# Varying a nanobody against flavodoxin

The starting design is a nanobody that rests all three of its binding loops, the CDRs, against a mostly helical surface of flavodoxin from Gammaproteobacteria. All structures here are computed, and each reported effect reflects a prediction about the interface, not a measurement.

Target: MIYSPSPVVAAKNQWLSSQVDVEFPTAQSLEGRDIYHALSRHTEVSLFQPQACDAPLLQEIYLVDFHRLTVWFALLQATRSSTQHEQERLVEFFTQIIYSPPCQLFLGFHLGEPVAAGMVTEHEHMVLLSDLVVKPNPLFDTREAFAQALYAKWQAITASDATPYIEL

Starting binder: EVQLLESGGGEVQPGGSLRLSCAASGFISKYDLYSWYRQAPGKQREWVSEIFRPLIPLYAESVKGRFTISRDNAKNTLYLQMSSLRAEDTAVYYCAKETFTFEGKSELHWGQGTLVTVKP

Backbone model:
Amino acid sequence: MIYSPSPVVAAKNQWLSSQVDVEFPTAQSLEGRDIYHALSRHTEVSLFQPQACDAPLLQEIYLVDFHRLTVWFALLQATRSSTQHEQERLVEFFTQIIYSPPCQLFLGFHLGEPVAAGMVTEHEHMVLLSDLVVKPNPLFDTREAFAQALYAKWQAITASDATPYIEL
Amino acid sequence: EVQLLESGGGEVQPGGSLRLSCAASGFISKYDLYSWYRQAPGKQREWVSEIFRPLIPLYAESVKGRFTISRDNAKNTLYLQMSSLRAEDTAVYYCAKETFTFEGKSELHWGQGTLVTVKP
């Protein structure tokens, strides 16, 4: 049975938007949220078809769980915009993230350098692979290639039977 | 060039308090991560605490609840408020700054250190 992915997309968007719903948000982080939403208007969601992935690749993918990794995640996400102003605002936004369900952040590394970033959101028997960014690197040719490794890593951690979707 | 200057070290009795300062000068980035490390005689340098703009500080388990890291952005100064000090806190304390780039590189800069001695 294939379900509409609308609930898991909404869960991810609401989770991200809420990261700056705090007592004293900076104007820069609120502007960063608006830029993120504008950039996300052109994304499309489809059913994700998992493929076999080499086990050594999973060792290059890390859950983001402390400050240094959040900095790398934010810097990679900022490359979604070509202007320095928007990049700076996106960094202000993504560095507000407090780790919590239902979203997890991941990084891919090559030789100690961060080369890929993505999010995994699980909601109502669905999982969404989203906010995928890949710099030129020898491990992950495309966002889709990174998504395959990311999904395999997430499955190894979670062992869920949720239906997977990808947002590109 | 980046320079970090620690101050505030000294001698204190067990249970006492000290506040360390680290004045940063030279290149200052929006993407700077600031840390305190310490090195006891004959030991390897160990991470103590870190802070990244705008945010939630992190602490080594051995100092959690006793040490507080903070930063004054107007003065470009990093602080470590130390309380309930113990003999095992005796060490040279170092301020560190890591500057991140969009190219995926980072540069780590160290201060000269300030000595904290907790008397037995």

Numbering runs sequentially along each chain, without an antibody scheme. The binder's Y31, F52, F100 and F102 cover a largely hydrophobic patch that includes target V71, W72, L75 and V91, while CDR2 gathers around target H67. Binder K30, R53, E98 and K105 form salt bridges with target E88, E92, R68 and E113, respectively.

Each variant is compared with the parent, meaning the best design so far.

## R53K

Q: Is predicted binding stronger or weaker with R53K?

A: Neither; about equal, so the parent stays. Arginine pairs with target E92, whereas the shorter lysine finds no steady partner. That salt bridge seems to contribute little.

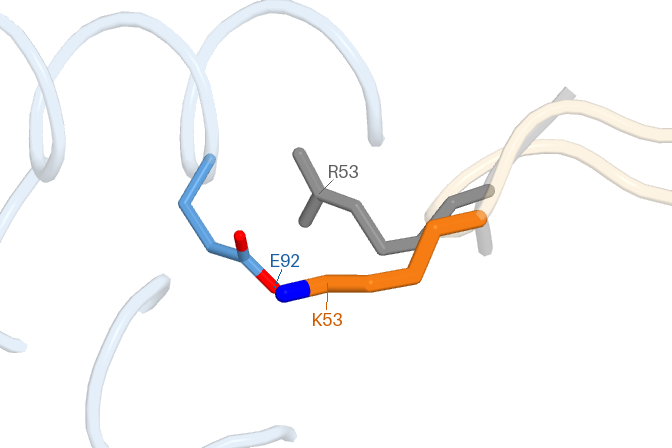
R53K beside target E92, with the old side chain in gray, the new one in orange and target residues in blue. Only one of the repeated predictions is pictured each time, with dashes for its possible hydrogen bonds; a bond that most other predictions lack is treated as absent in the text.

## L33E

Q: Would the nanobody be expected to bind better or worse after L33E?

A: Far worse. Leucine lies against target H67 and R68, and the variant cannot be placed reliably. Glutamate might look like a partner for that arginine, but burying its charge probably costs too much.

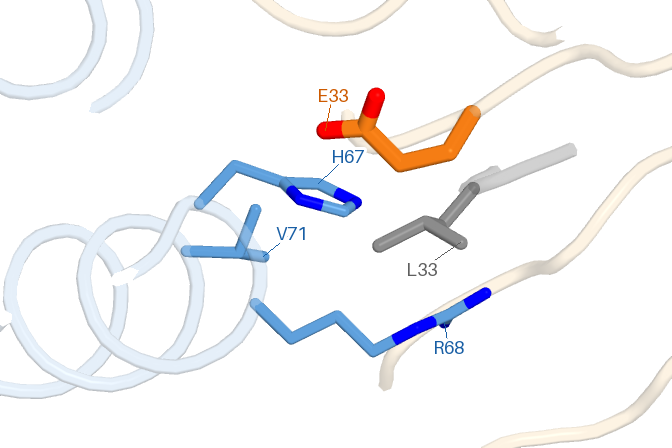
L33E with target H67, R68 and V71.

## Y31S+F100Y+F102R

Q: Is modelled binding better after Y31S+F100Y+F102R, or not?

A: No, it is far worse, with no dependable binding pose. All three original rings touch target L75 and its neighbors. More polar replacements plausibly suit this greasy patch poorly, though their effects cannot be separated.

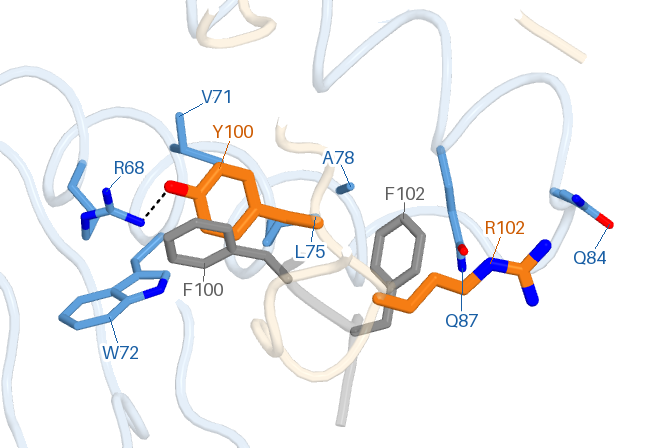
F100Y and F102R with target residues including R68, W72, L75 and Q87.

## L33V+E98Q+K105W

Q: What does L33V+E98Q+K105W do to predicted binding?

A: It impairs binding severely and leaves the pose uncertain. The variant shortens a side chain touching target H67 and removes the charges that pair with target R68 and E113. Any of these could contribute.

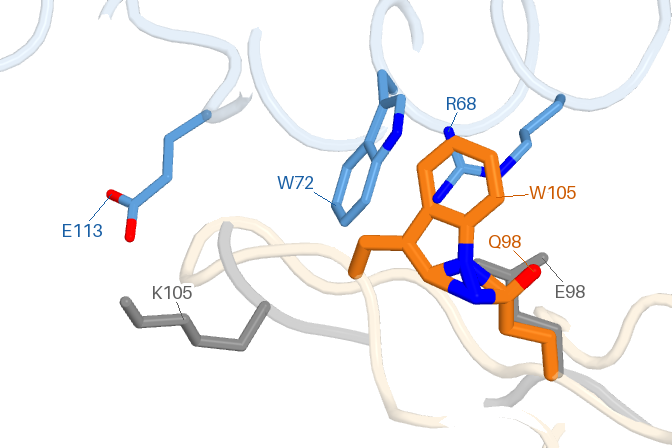
K105W and E98Q with target R68, W72 and E113, the variant overlaid on the parent's pose.

## G104L

Q: With G104L, would the binder be expected to hold the target more firmly?

A: Yes, far more firmly, and this becomes the parent. Glycine only grazes the surface, while leucine nestles against target W72, L75, L76 and K135. It probably helps by covering hydrophobic surface that glycine, with no side chain, leaves open. Elsewhere, binder K30 gains a salt bridge to target E92, and binder E103 loses its backbone hydrogen bond to target K135.

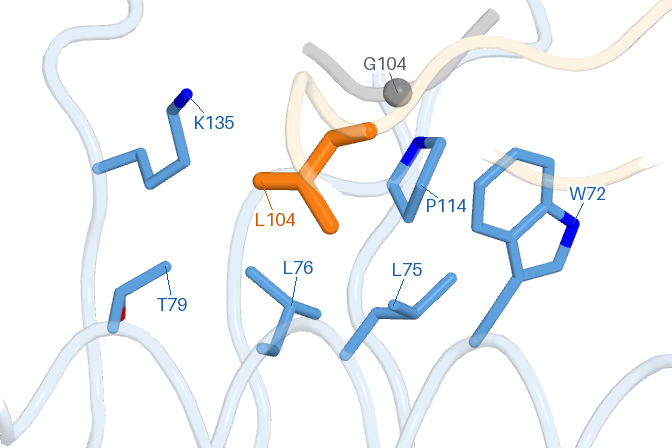
G104L among target W72, L75, L76, T79, P114 and K135.

## E107T

Q: Which word fits the E107T variant's predicted binding, stronger or weaker?

A: Neither; it is about equal and is not kept. Both glutamate and threonine lack a steady target contact here, which likely explains the indifference.

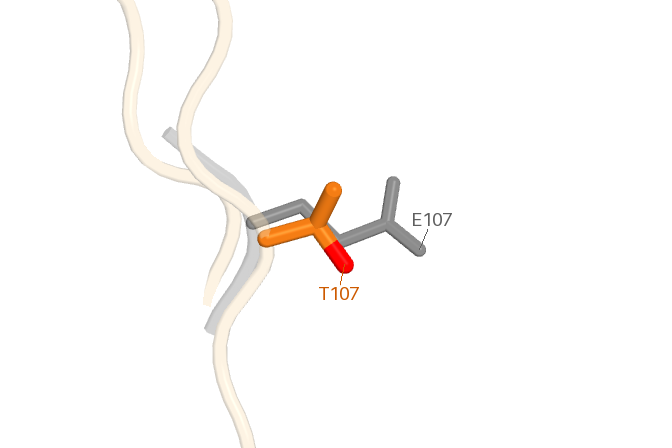
E107T, with no target residue near enough to draw.

## P54G+L55R+F102L

Q: Would computed binding be better or worse after P54G+L55R+F102L?

A: Neither, it should be similar, and the parent stays. Binder L55 lies against target H67, T70, T95 and Q96. Arginine keeps the first two contacts and hydrogen bonds to target H67, Y99 and nearby backbone. Meanwhile, binder residue 102 lets go of target L75, E88 and V91, so gains and losses may cancel.

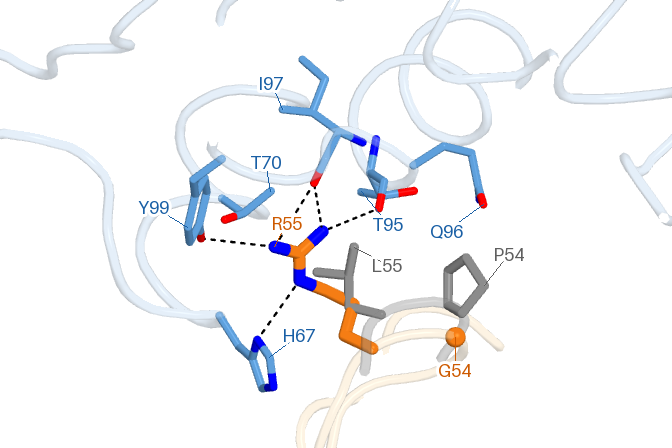
L55R and P54G with target H67, T70, T95, Q96, I97 and Y99.

## F52Y+L55N+F102L

Q: Does F52Y+L55N+F102L improve predicted binding, or not?

A: No, it is worse. Binder Y52 keeps phenylalanine's contacts, but N55 loses leucine's packing, and L102 touches only target Q84 and Q87. The loss at position 55 is a plausible cause, though it is not isolated.

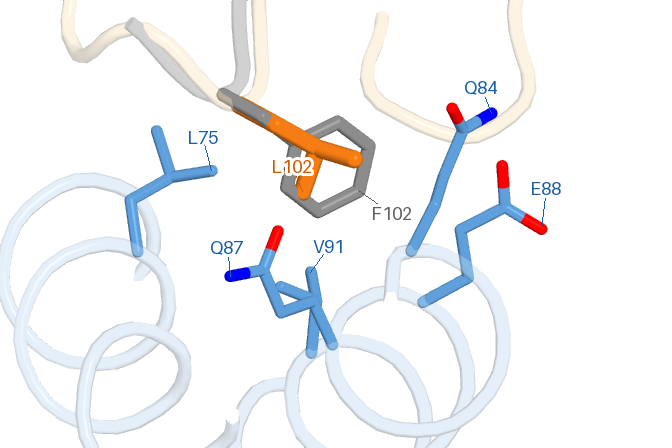
F102L with target L75, Q84, Q87, E88 and V91.

## E98W

Q: How does E98W affect modelled binding?

A: It impairs binding. Tryptophan still leans on target R68 but cannot reproduce glutamate's salt bridge. The lost charge pairing, the added bulk or both may be responsible.

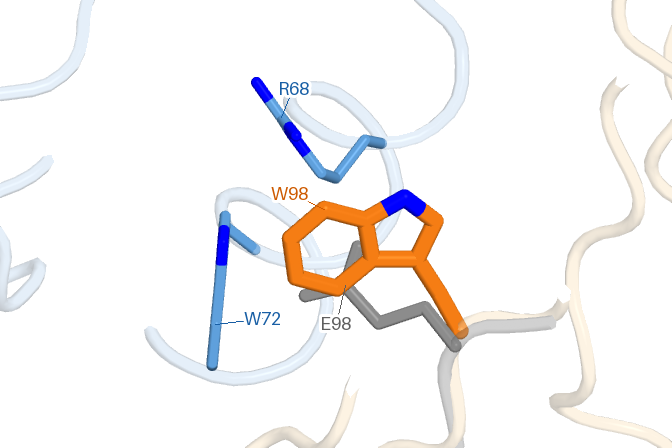
E98W beside target R68 and W72.

## T101S

Q: Would T101S give the binder a firmer predicted hold?

A: No, about as firm as before, so threonine stays. Either side chain merely brushes target L75, suggesting that threonine's extra methyl group does little at the interface.

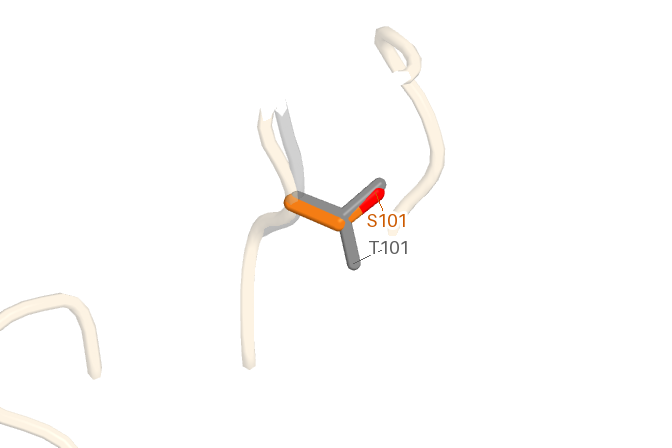
T101S, with no target residue within drawing range.

## Y31N+F102V+K105Y

Q: Is the Y31N+F102V+K105Y variant predicted to be a stronger or weaker binder?

A: Much weaker. The smaller side chains at binder positions 31 and 102 give up close packing around target V91 and L75. Salt bridges from binder K105 to target E113 and binder K30 to target E92 also disappear. These losses probably add up.

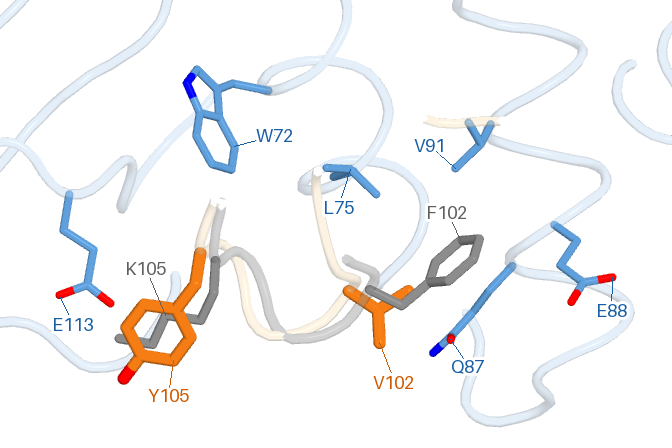
F102V and K105Y with target W72, L75, Q87, E88, V91 and E113.

## L33Y+L55Y+E98T

Q: Should we expect better or worse binding after L33Y+L55Y+E98T?

A: Far worse, and no trustworthy pose emerges. Two leucines that touch target H67 become bulkier tyrosines, and the charge facing target R68 is removed. Crowding is one possible explanation.

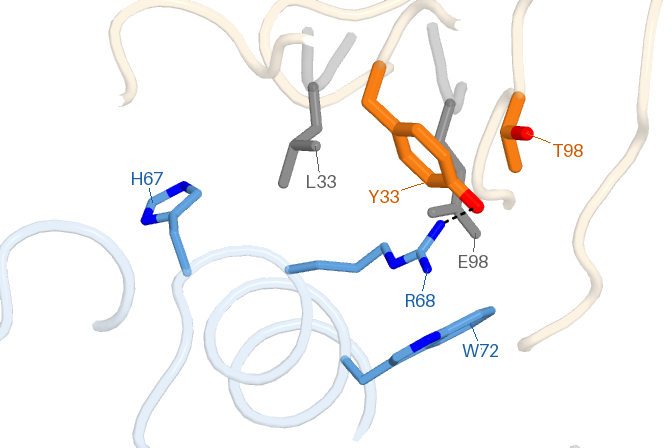
L33Y and E98T with target H67, R68 and W72.

## L55D+P57T+K105R

Q: Is computed binding better with L55D+P57T+K105R, or not?

A: No, it is worse. Binder D55 loses leucine's packing, and R105, though still positive, drops the salt bridge to target E113. Binder residue 57 stays marginal, but E50 and I56 lose their hydrogen bonds to target H67, suggesting that CDR2 sits less snugly.

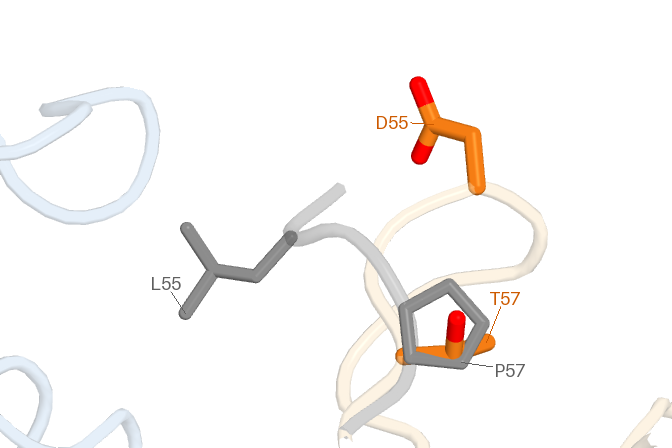
L55D and P57T, with the parent overlaid on the variant's pose and no target residue close enough to draw.

## P54D+I56P+F102L

Q: What is P54D+I56P+F102L predicted to do to binding?

A: It enhances binding, and all three substitutions enter the parent. Binder residue 54 remains peripheral, P56 keeps the backbone hydrogen bond to target H67, and L102 trades phenylalanine's broader footprint for target Q84 and Q87. These contacts do not explain the gain. Proline may steady the loop, but it is not tested alone.

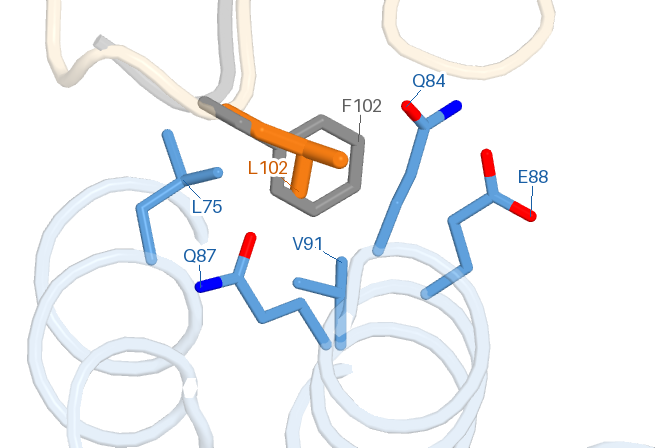
F102L alongside target L75, Q84, Q87, E88 and V91.

## E50L+P57H+K105Y

Q: Would the modelled binder hold on more firmly with E50L+P57H+K105Y?

A: No, less firmly. Leucine touches target F66 and H67 but cannot make glutamate's hydrogen bond to the H67 backbone. That may be the main cost, since binder positions 57 and 105 make little contact in either this parent or the variant.

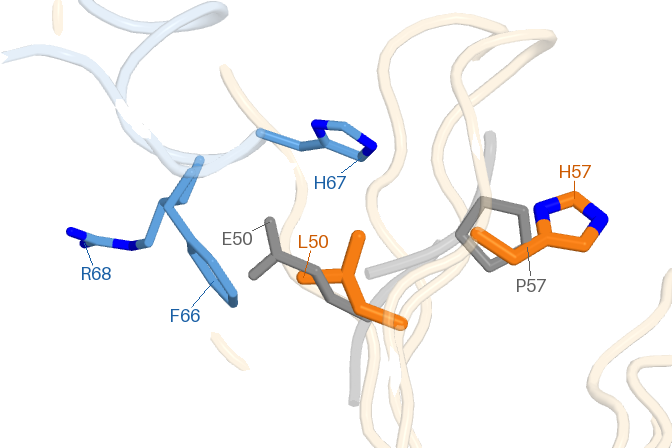
E50L and P57H with target F66, H67 and R68.

## S29G

Q: Does S29G make predicted binding stronger or weaker?

A: Stronger, and it is carried forward. Neither serine nor glycine contacts the target steadily, but neighboring binder K30 gains a salt bridge to target E88. Glycine's backbone freedom may let CDR1 position that lysine better.

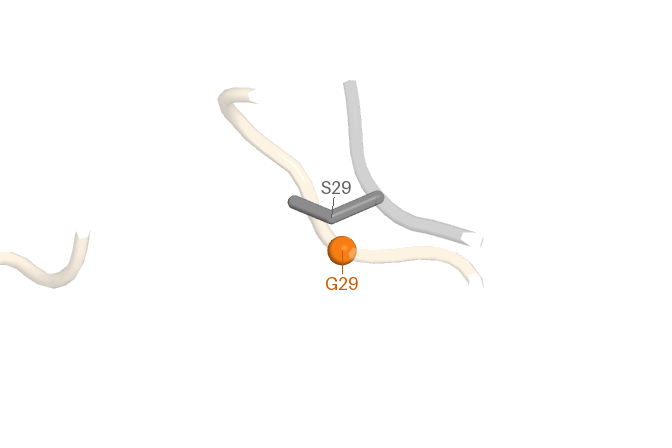
S29G, with no target residue close enough to show.

## L58N+E98Y+S106V

Q: Would L58N+E98Y+S106V be expected to bind better or worse?

A: Neither, it should be similar, so the parent is retained. Binder N58 exchanges packing against target F66 for a hydrogen bond to target H67. Binder Y98 touches target R68 without the salt bridge, and V106, like serine, meets target W72. The bridge therefore seems dispensable in this combination.

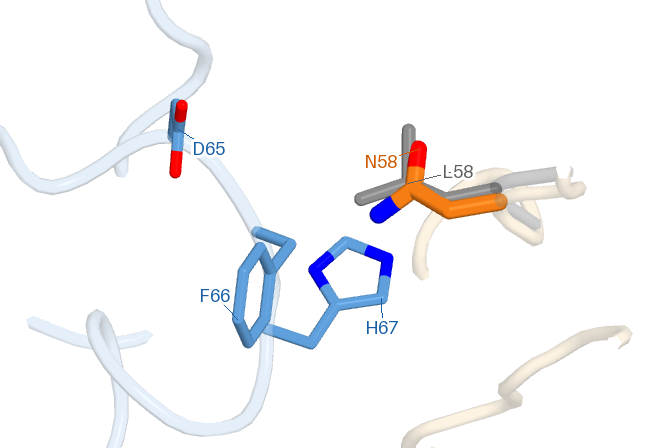
L58N with target D65, F66 and H67.

## L102F+L104G+K105R

Q: Is predicted binding better after L102F+L104G+K105R, or not?

A: No, it is far worse. Binder F102 recovers its broader contacts and residue 105 stays marginal, but G104 surrenders the packing against target W72, L75, L76 and K135. Given the effect of G104L alone, losing that leucine is the likeliest cause.

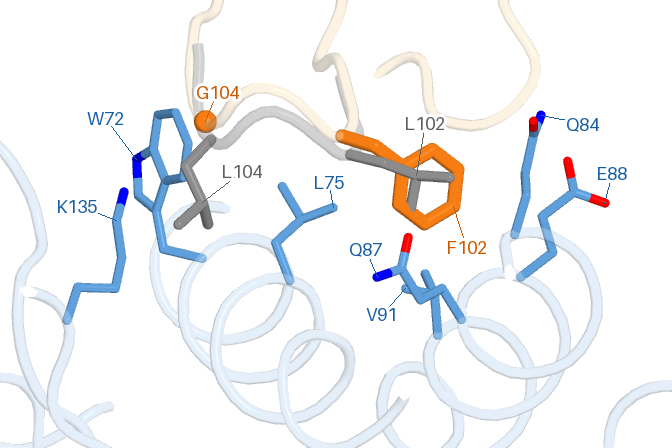
L102F and L104G with target residues including W72, L75, V91 and K135.

## The final design

The best design carries S29G+P54D+I56P+F102L+G104L. It has a confidently modelled interface and is predicted to bind far better than the start.

Final binder: EVQLLESGGGEVQPGGSLRLSCAASGFIGKYDLYSWYRQAPGKQREWVSEIFRDLPPLYAESVKGRFTISRDNAKNTLYLQMSSLRAEDTAVYYCAKETFTLELKSELHWGQGTLVTVKP

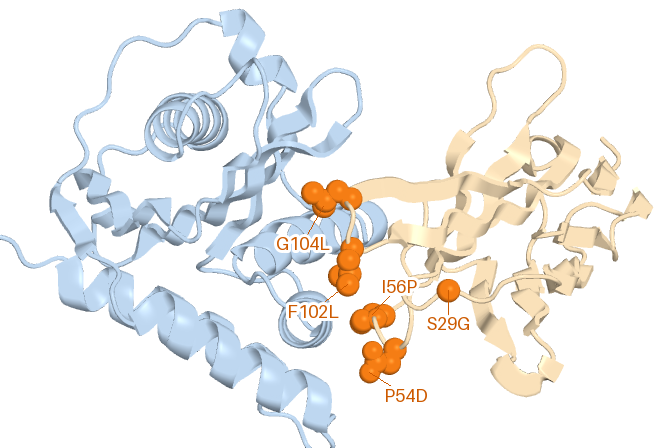
The final complex, with the target in pale blue, the binder in pale orange and side chains that differ from the start as orange spheres.

## What this target wants from a binder

Above all, the predictions favor hydrophobic cover for the target helix bearing V71, W72, L75 and L76. Leucine at binder position 104 has the clearest support. Binder F52 and F100 add aromatic packing on that helix, and Y31 covers target V91, although these three are only varied in combinations.

Around target H67 and R68, the favored design keeps binder leucines at 33, 55 and 58, hydrogen bonds from E50 and the backbone of residue 56, and a salt bridge from E98. There is some latitude, as binder R55, N58 and Y98 each appear in variants that match their parent. Loop shape may matter too: glycine is favored at binder position 29, and D54, P56 and L102 are favored as a set.

The predictions argue against glutamate at binder position 33, tryptophan at 98 and glycine at 104. They also disfavor combinations that put short polar residues at 55 or strip several aromatic rings from the hydrophobic patch.